Designing a minibinder against a Kyrpidia glutaredoxin domain

The target is a glutaredoxin domain-containing protein from Kyrpidia, and the starting design is a helical minibinder of 87 residues.

Target sequence: MSYSVAVKDERPRVTLYTSSFCGKCRFAREFLNRLGIPFEEVPVYTPGVVEELLSRTGMMAAPTLRVGQDYVTGYDPGRFTLALIKNGWIEDKEDD

Starting design: SEEEARRKILLPVILFVYKEVDEKFEELMRKVKREGRDESKYRGLLSSMIKRKLNAMIEKFKRGELTVEEAFEFKRDILRDMDRIVP

The two are predicted to dock like this:
Amino acid sequence: MSYSVAVKDERPRVTLYTSSFCGKCRFAREFLNRLGIPFEEVPVYTPGVVEELLSRTGMMAAPTLRVGQDYVTGYDPGRFTLALIKNGWIEDKEDD
Amino acid sequence: SEEEARRKILLPVILFVYKEVDEKFEELMRKVKREGRDESKYRGLLSSMIKRKLNAMIEKFKRGELTVEEAFEFKRDILRDMDRIVP
């Protein structure tokens, strides 16, 4: 209690679920890094994660991107982008 | 319910299978690198086999057809095939 906590970023957290034997996880990682998106990387074999992924996505896929309450199974940069736009991480610039 | 209880027993077993496979994968990839073998080739071969067999196990689990004994059989078969791919 000796100091105030600064106001935190209100944008939903980004989690990338991975495994070491995941061939496309490198691409997902590189995609997020190029956009400057901070994310937590969590192994799919983490306790609680197996149940989470099966209940929310119906599969144990890696990579799986979670942005807030949205899940994208598999590496799909178009769907990654849409989830990030929906959750305020990327601006949608296609108004023209 | 009886099905919920069965799933609660199986989820930790599935986690254990994934963890054992992951640890073995890392071990074999360290060996591939140490021995100067083609990392991209072996990563691809291992990843393809591992994902196919783990997905098969998960599909049986989703259908309510996976037993604990079968999950351990999946683990044993995957680990054996990994050793055969990276002798």

The site on the target consists of loop residues, including Ser20 to Gly23, Val44, Tyr45, Gly58 and Met60, and a helical patch formed by Val50, Glu51 and Leu54. All structures and binding changes here are computed, with none measured in the lab. Every mutation is in the binder, and each variant is made from and compared with the current lead, initially the starting design.

What does p.Lys51Asn do in the binder's second helix?

Result: Predicted affinity is essentially unchanged. Lysine only grazes target Phe21, whereas asparagine hydrogen bonds to its backbone. Small contacts come and go elsewhere, and the starting design remains the current lead.

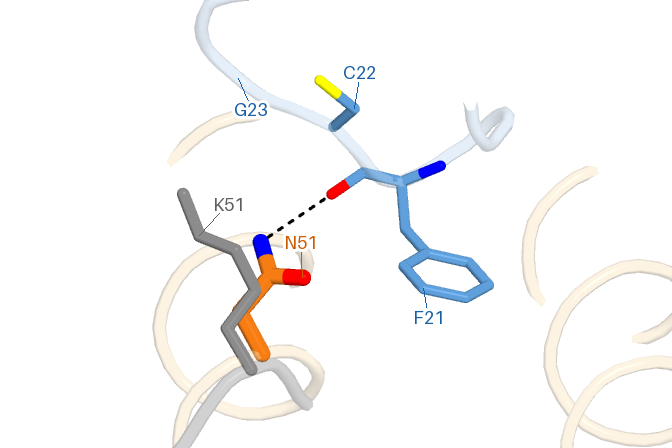
p.Lys51Asn beside target Phe21, Cys22 and Gly23, with the old side chain gray, the new one orange and target residues blue. In every panel, a dashed line is a polar contact in that particular model; only those that persist from model to model count as bonds in the text.

How does p.Glu26Asp, in the first helix, affect binding?

Result: Predicted binding holds steady, so the mutation is not kept. Glutamate rests against target Ser20, and the shorter aspartate hydrogen bonds to it without evident benefit.

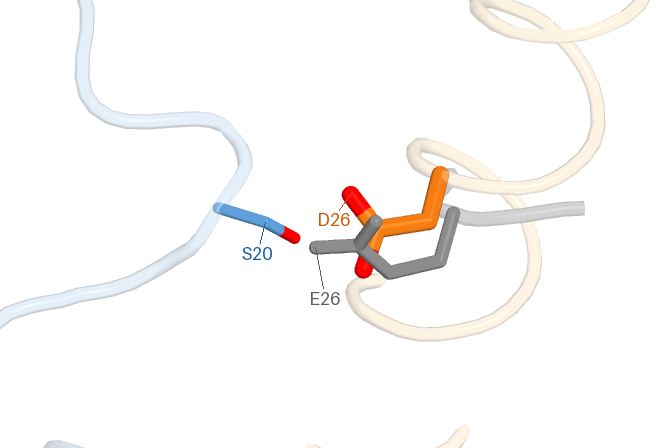
p.Glu26Asp with target Ser20.

What follows from p.Leu11Tyr, earlier in the first helix?

Result: Predicted affinity increases greatly, and this variant becomes the current lead. Leucine touches only target Glu51, while tyrosine also reaches target Leu54, and binder Ile14 now meets target Val50. Fuller coverage of this helical patch probably outweighs the loss of binder Ser47's hydrogen bond to the target Phe21 backbone.

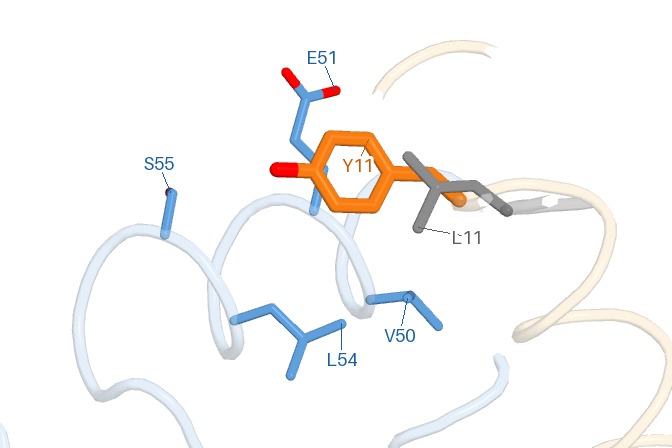
p.Leu11Tyr with target Val50, Glu51, Leu54 and Ser55.

What happens when p.Phe25Tyr adds a hydroxyl in the first helix?

Result: The variant is expected to bind about as well, and the current lead stands. Either ring lies against target Ser20 and Phe21, and the hydroxyl finds no new partner.

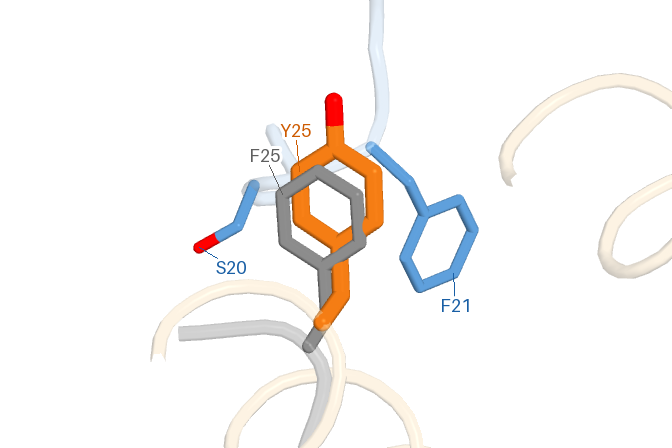
p.Phe25Tyr with target Ser20 and Phe21.

How does the design respond to p.Tyr18Ala, midway along the first helix?

Result: The mutation is predicted to diminish binding sharply and is dropped. Tyrosine nestles against target Phe21 and Met60, but alanine merely brushes target Tyr45 and Met60. Removing the ring probably leaves a gap between hydrophobic surfaces.

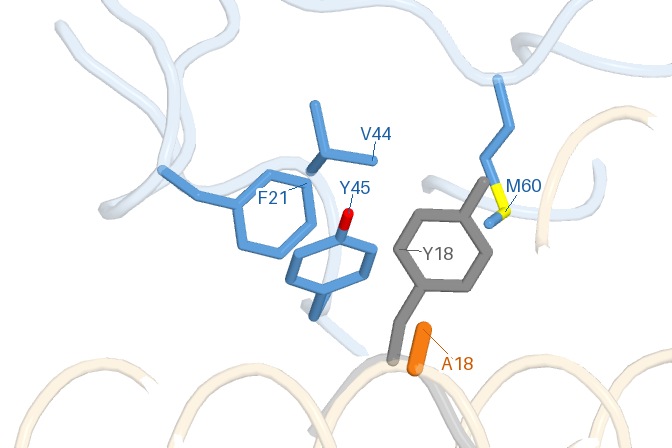
p.Tyr18Ala with target Phe21, Val44, Tyr45 and Met60.

What is the effect of pairing p.Tyr11Trp with p.Phe25Tyr?

Result: This is expected to be a much weaker binder, and neither mutation is kept. Tyr25 preserves the old contacts and is neutral alone, which points to Trp11. Tryptophan adds target Val50 to the contacts with Glu51 and Leu54, but binder Ile14 loses Val50, and binder Arg43 approaches the like-charged target Arg26. The bulkier ring may shift how the binder sits.

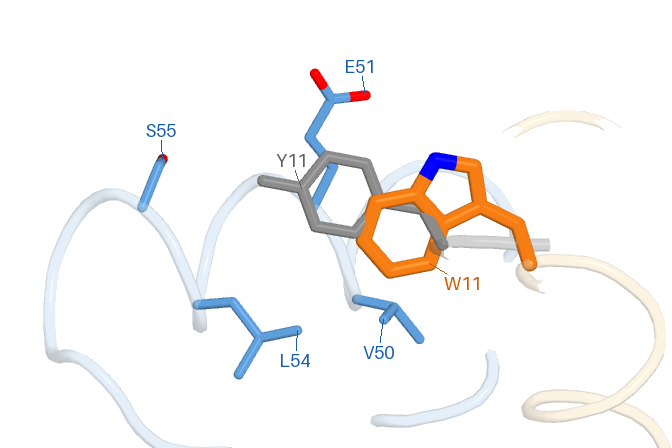
p.Tyr11Trp with target Val50, Glu51, Leu54 and Ser55.

What about p.Tyr18Glu together with p.Phe25Tyr?

Result: Predicted affinity decreases steeply, leaving the current lead in place. The complex cannot be modelled reliably, so the new contacts are unknown. Since Tyr25 alone is tolerated, the likely cause is a charged glutamate replacing the ring beside hydrophobic target Phe21 and Met60.

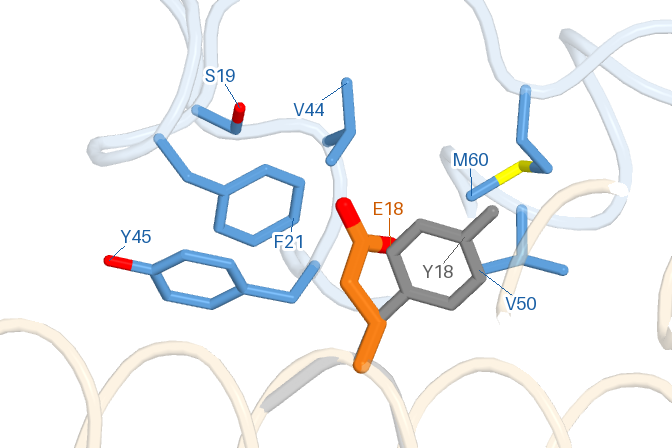
p.Tyr18Glu laid onto the earlier design's pose, with target Phe21, Val44, Tyr45 and Met60 among the residues drawn.

How does p.Tyr11His compare with the current lead?

Result: It is predicted to bind more weakly and is set aside. Histidine contacts target Val50 and Glu51 but misses target Leu54, although binder Ser47 regains its hydrogen bond. A smaller, more polar ring seems to suit this patch less well.

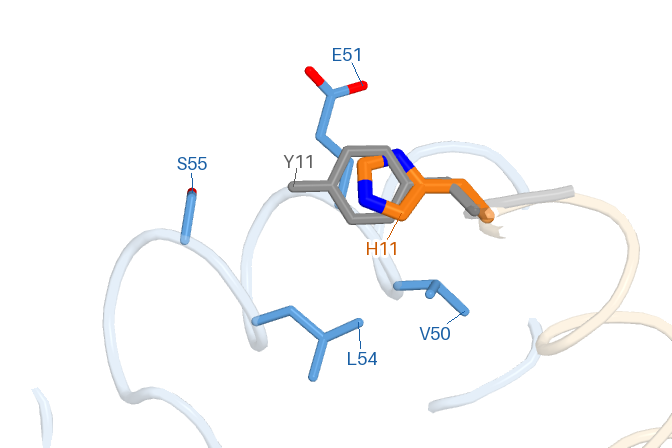
p.Tyr11His with target Val50, Glu51, Leu54 and Ser55.

What does p.Lys62Arg do, late in the second helix?

Result: Little changes in predicted affinity, and lysine stays. Arginine turns a glancing contact with target Gly58 into a backbone hydrogen bond, which may be too exposed to solvent to matter.

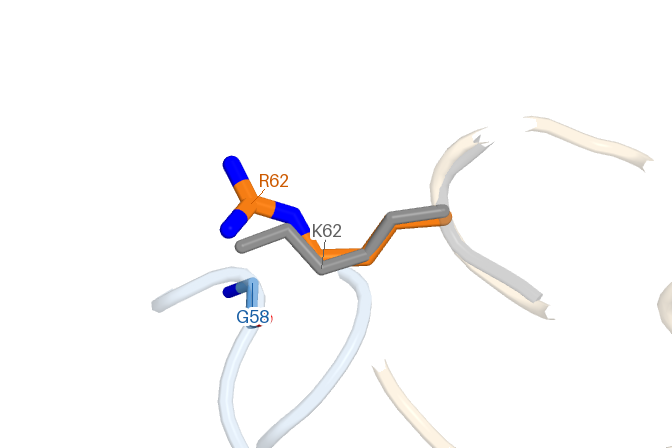
p.Lys62Arg with target Gly58.

How does p.Phe25Leu fare?

Result: Predicted affinity decreases, so phenylalanine is retained. Leucine still touches target Ser20 and Phe21, but binder Asp22 loses its hydrogen bond to the Ser20 backbone. A flat ring, whether phenylalanine or tyrosine, may seat this loop better than a branched chain.

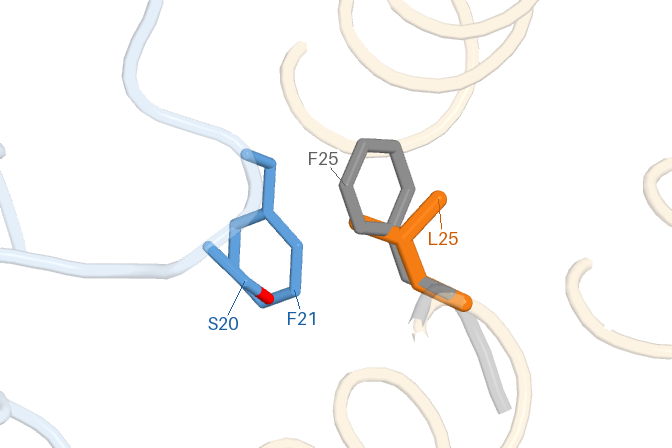
p.Phe25Leu with target Ser20 and Phe21.

What comes of p.Arg43Phe in the second helix?

Result: The mutation is predicted to boost binding and joins Tyr11 in the current lead. Arginine hydrogen bonds to the backbone of target Ser20, whereas phenylalanine lies across target Phe21, Cys22 and Gly23. Covering this largely nonpolar stretch is apparently worth more than the lost bond.

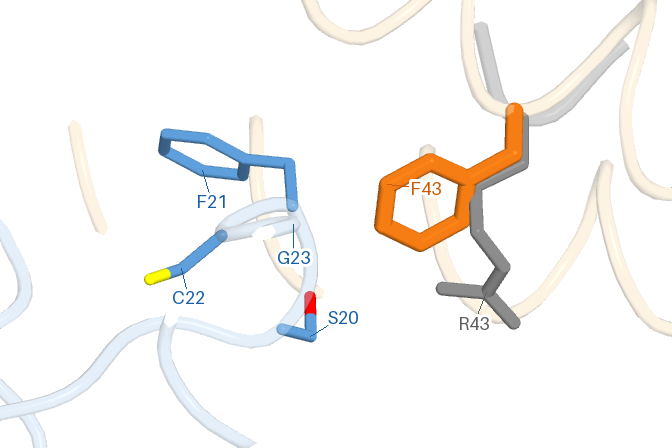
p.Arg43Phe with target Ser20, Phe21, Cys22 and Gly23.

What happens when p.Tyr18Phe removes a hydroxyl?

Result: The variant is expected to be a weaker binder, and tyrosine stays. Both rings touch target Phe21, Val44 and Met60. The hydroxyl seems to matter, but the contacts do not show why.

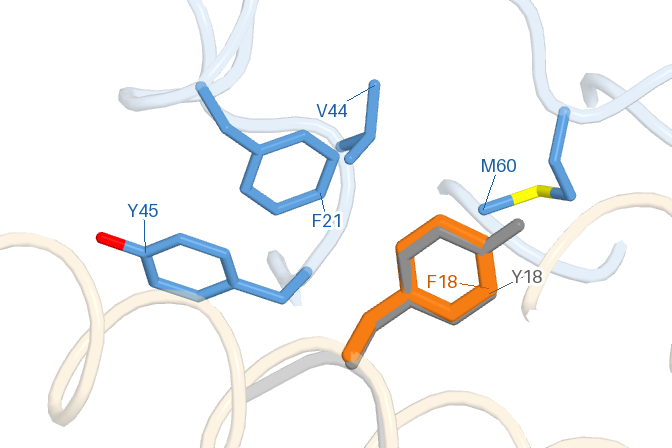
p.Tyr18Phe with target Phe21, Val44, Tyr45 and Met60.

What is the effect of p.Lys8Arg, near the start of the first helix?

Result: Predicted binding is about the same, and the current lead is unchanged. Either positive side chain forms a salt bridge with target Glu51, so the two appear interchangeable.

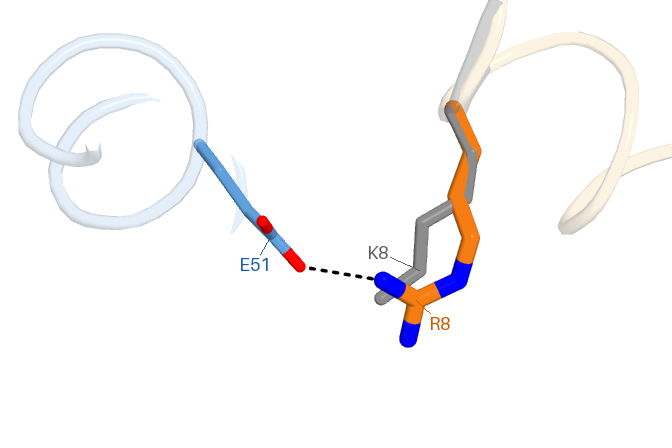
p.Lys8Arg with target Glu51.

How do p.Asp22Leu and p.Glu26Tyr perform together in the first helix?

Result: The pair is predicted to bind far more weakly and is discarded. Aspartate hydrogen bonds to target Tyr45 and to the side chain and backbone of target Ser20. Leucine cannot do this and simply leans on target Phe21 and Tyr45. Tyr26 gains a hydrogen bond to target Ser20, yet binder Tyr18, Lys51 and Leu54 all lose target Phe21. Losing the aspartate's bonds is a plausible cause, though neither mutation is tested alone.

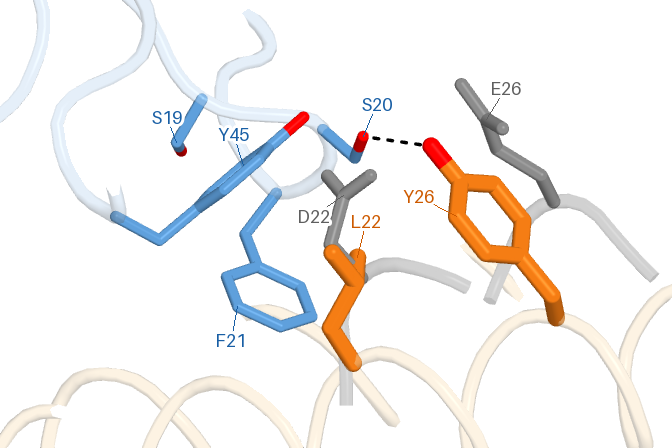
p.Asp22Leu and p.Glu26Tyr with target Ser19, Ser20, Phe21 and Tyr45.

What does p.Leu15Trp do in the first helix?

Result: It is predicted to diminish binding and is not carried forward. Leucine touches target Tyr45, Thr46, Pro47 and Val50. Tryptophan gains a hydrogen bond to the Tyr45 backbone but loses Val50, perhaps because it is too bulky to settle here.

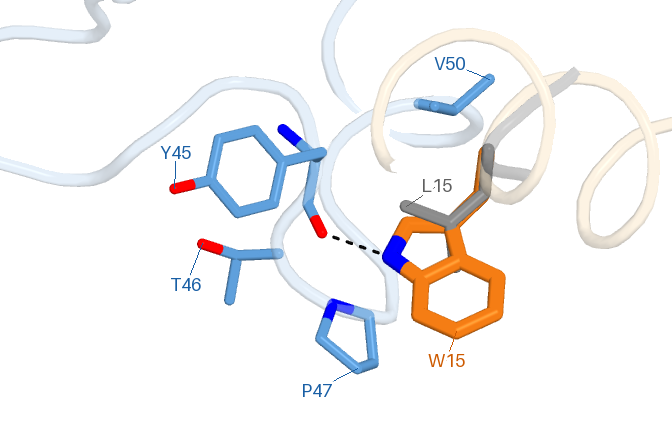
p.Leu15Trp with target Tyr45, Thr46, Pro47 and Val50.

How does p.Tyr18Arg affect the design?

Result: A large decrease in affinity is predicted, so the current lead holds. Arginine keeps tyrosine's contacts with target Phe21, Val44 and Met60, adds target Tyr45 and hydrogen bonds to the Met60 backbone. The cost of burying a charge and losing the ring probably exceeds these gains.

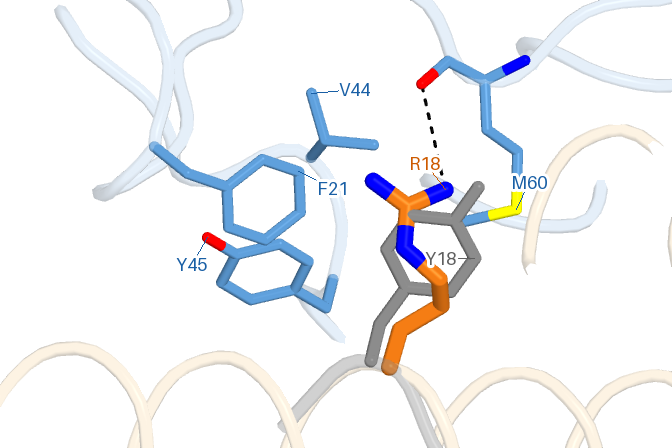
p.Tyr18Arg with target Phe21, Val44, Tyr45 and Met60.

What happens when p.Tyr11Leu restores the original residue?

Result: This variant is expected to be a far weaker binder, and Tyr11 remains. In the current lead, tyrosine spans target Val50, Glu51 and Leu54, while leucine reaches only Glu51. Together with the histidine and tryptophan variants, this suggests that the patch favors tyrosine's particular size and shape.

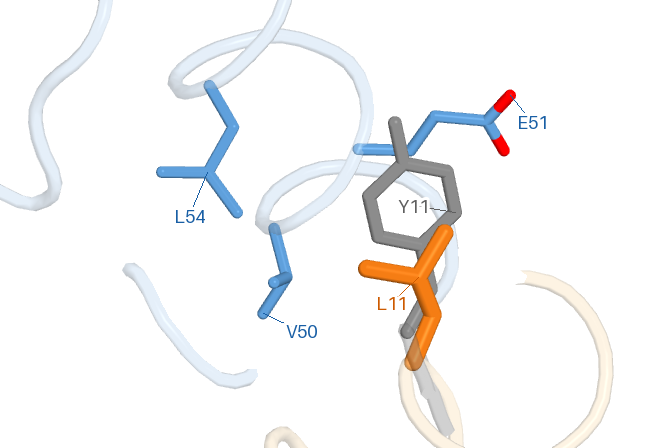
p.Tyr11Leu with target Val50, Glu51 and Leu54.

What follows from p.Glu26Ile in the first helix with p.Ile58Val in the second?

Result: Predicted affinity hardly moves, and neither mutation is adopted. Ile26 rests on target Ser20 as glutamate does, and the shorter Val58 keeps target Met60 while losing target Leu54. Both positions seem tolerant, unless their effects cancel.

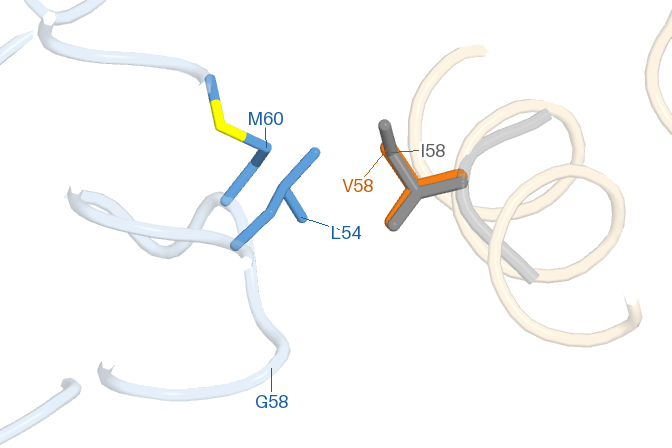
p.Ile58Val with target Leu54, Gly58 and Met60.

How does p.Leu15Thr fare alongside p.Glu26Asp?

Result: The variant is predicted to bind more tightly and becomes the current lead. Threonine keeps only target Tyr45 from leucine's contacts, and Asp26 hydrogen bonds to target Ser20. Meanwhile, binder Tyr11 loses target Leu54, and binder Asp22 loses its hydrogen bond to target Tyr45. The contacts do not readily explain the gain. Asp26 alone is neutral in the starting design, which hints at a role for Thr15, but neither is isolated in this background.

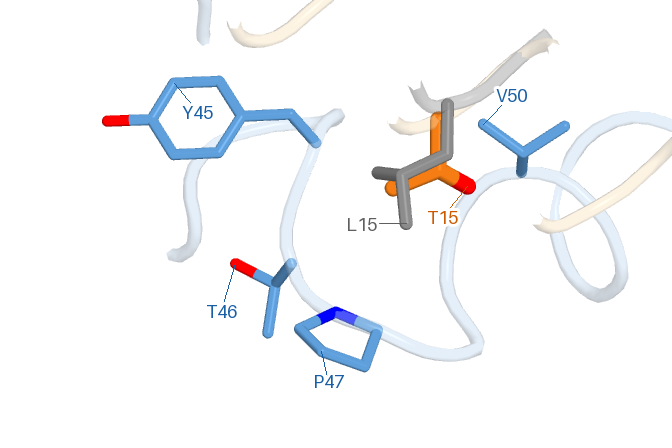
p.Leu15Thr with target Tyr45, Thr46, Pro47 and Val50.

This last variant is the best overall, carrying p.Leu11Tyr, p.Leu15Thr, p.Glu26Asp and p.Arg43Phe. It is predicted to bind far more tightly than the starting design, with a confidently modelled interface.

Final design: SEEEARRKILYPVITFVYKEVDEKFDELMRKVKREGRDESKYFGLLSSMIKRKLNAMIEKFKRGELTVEEAFEFKRDILRDMDRIVP

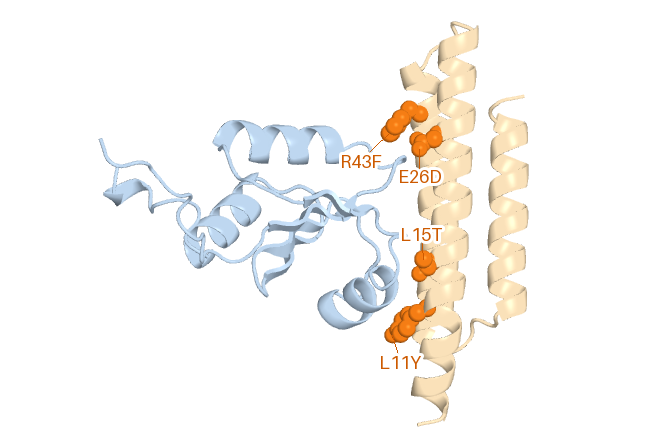
The final complex, with the target pale blue, the binder pale orange and the side chains that differ from the start as orange spheres.

For this target, the predictions favor aromatic side chains around its Phe21 loop: tyrosine at binder position 18, phenylalanine or tyrosine at 25, and phenylalanine at 43. Binder Ile50 and Leu54 complete the hydrophobic surround. A second tyrosine, at binder position 11, is favored against the target helix bearing Glu51. Binder Asp22 appears worth keeping for its hydrogen bonds to target Ser20, and Thr15 with Asp26 is favored as a pair. Binder positions 8, 51 and 62 tolerate the polar swaps tried.

The predictions argue against alanine, charged residues or even phenylalanine at binder position 18, and against leucine, histidine or tryptophan at 11. They also disfavor tryptophan at 15, leucine at 25, and Leu22 combined with Tyr26. An extra hydrogen bond alone is a poor guide here, and the shape and chemistry of the side chain appear to count for more.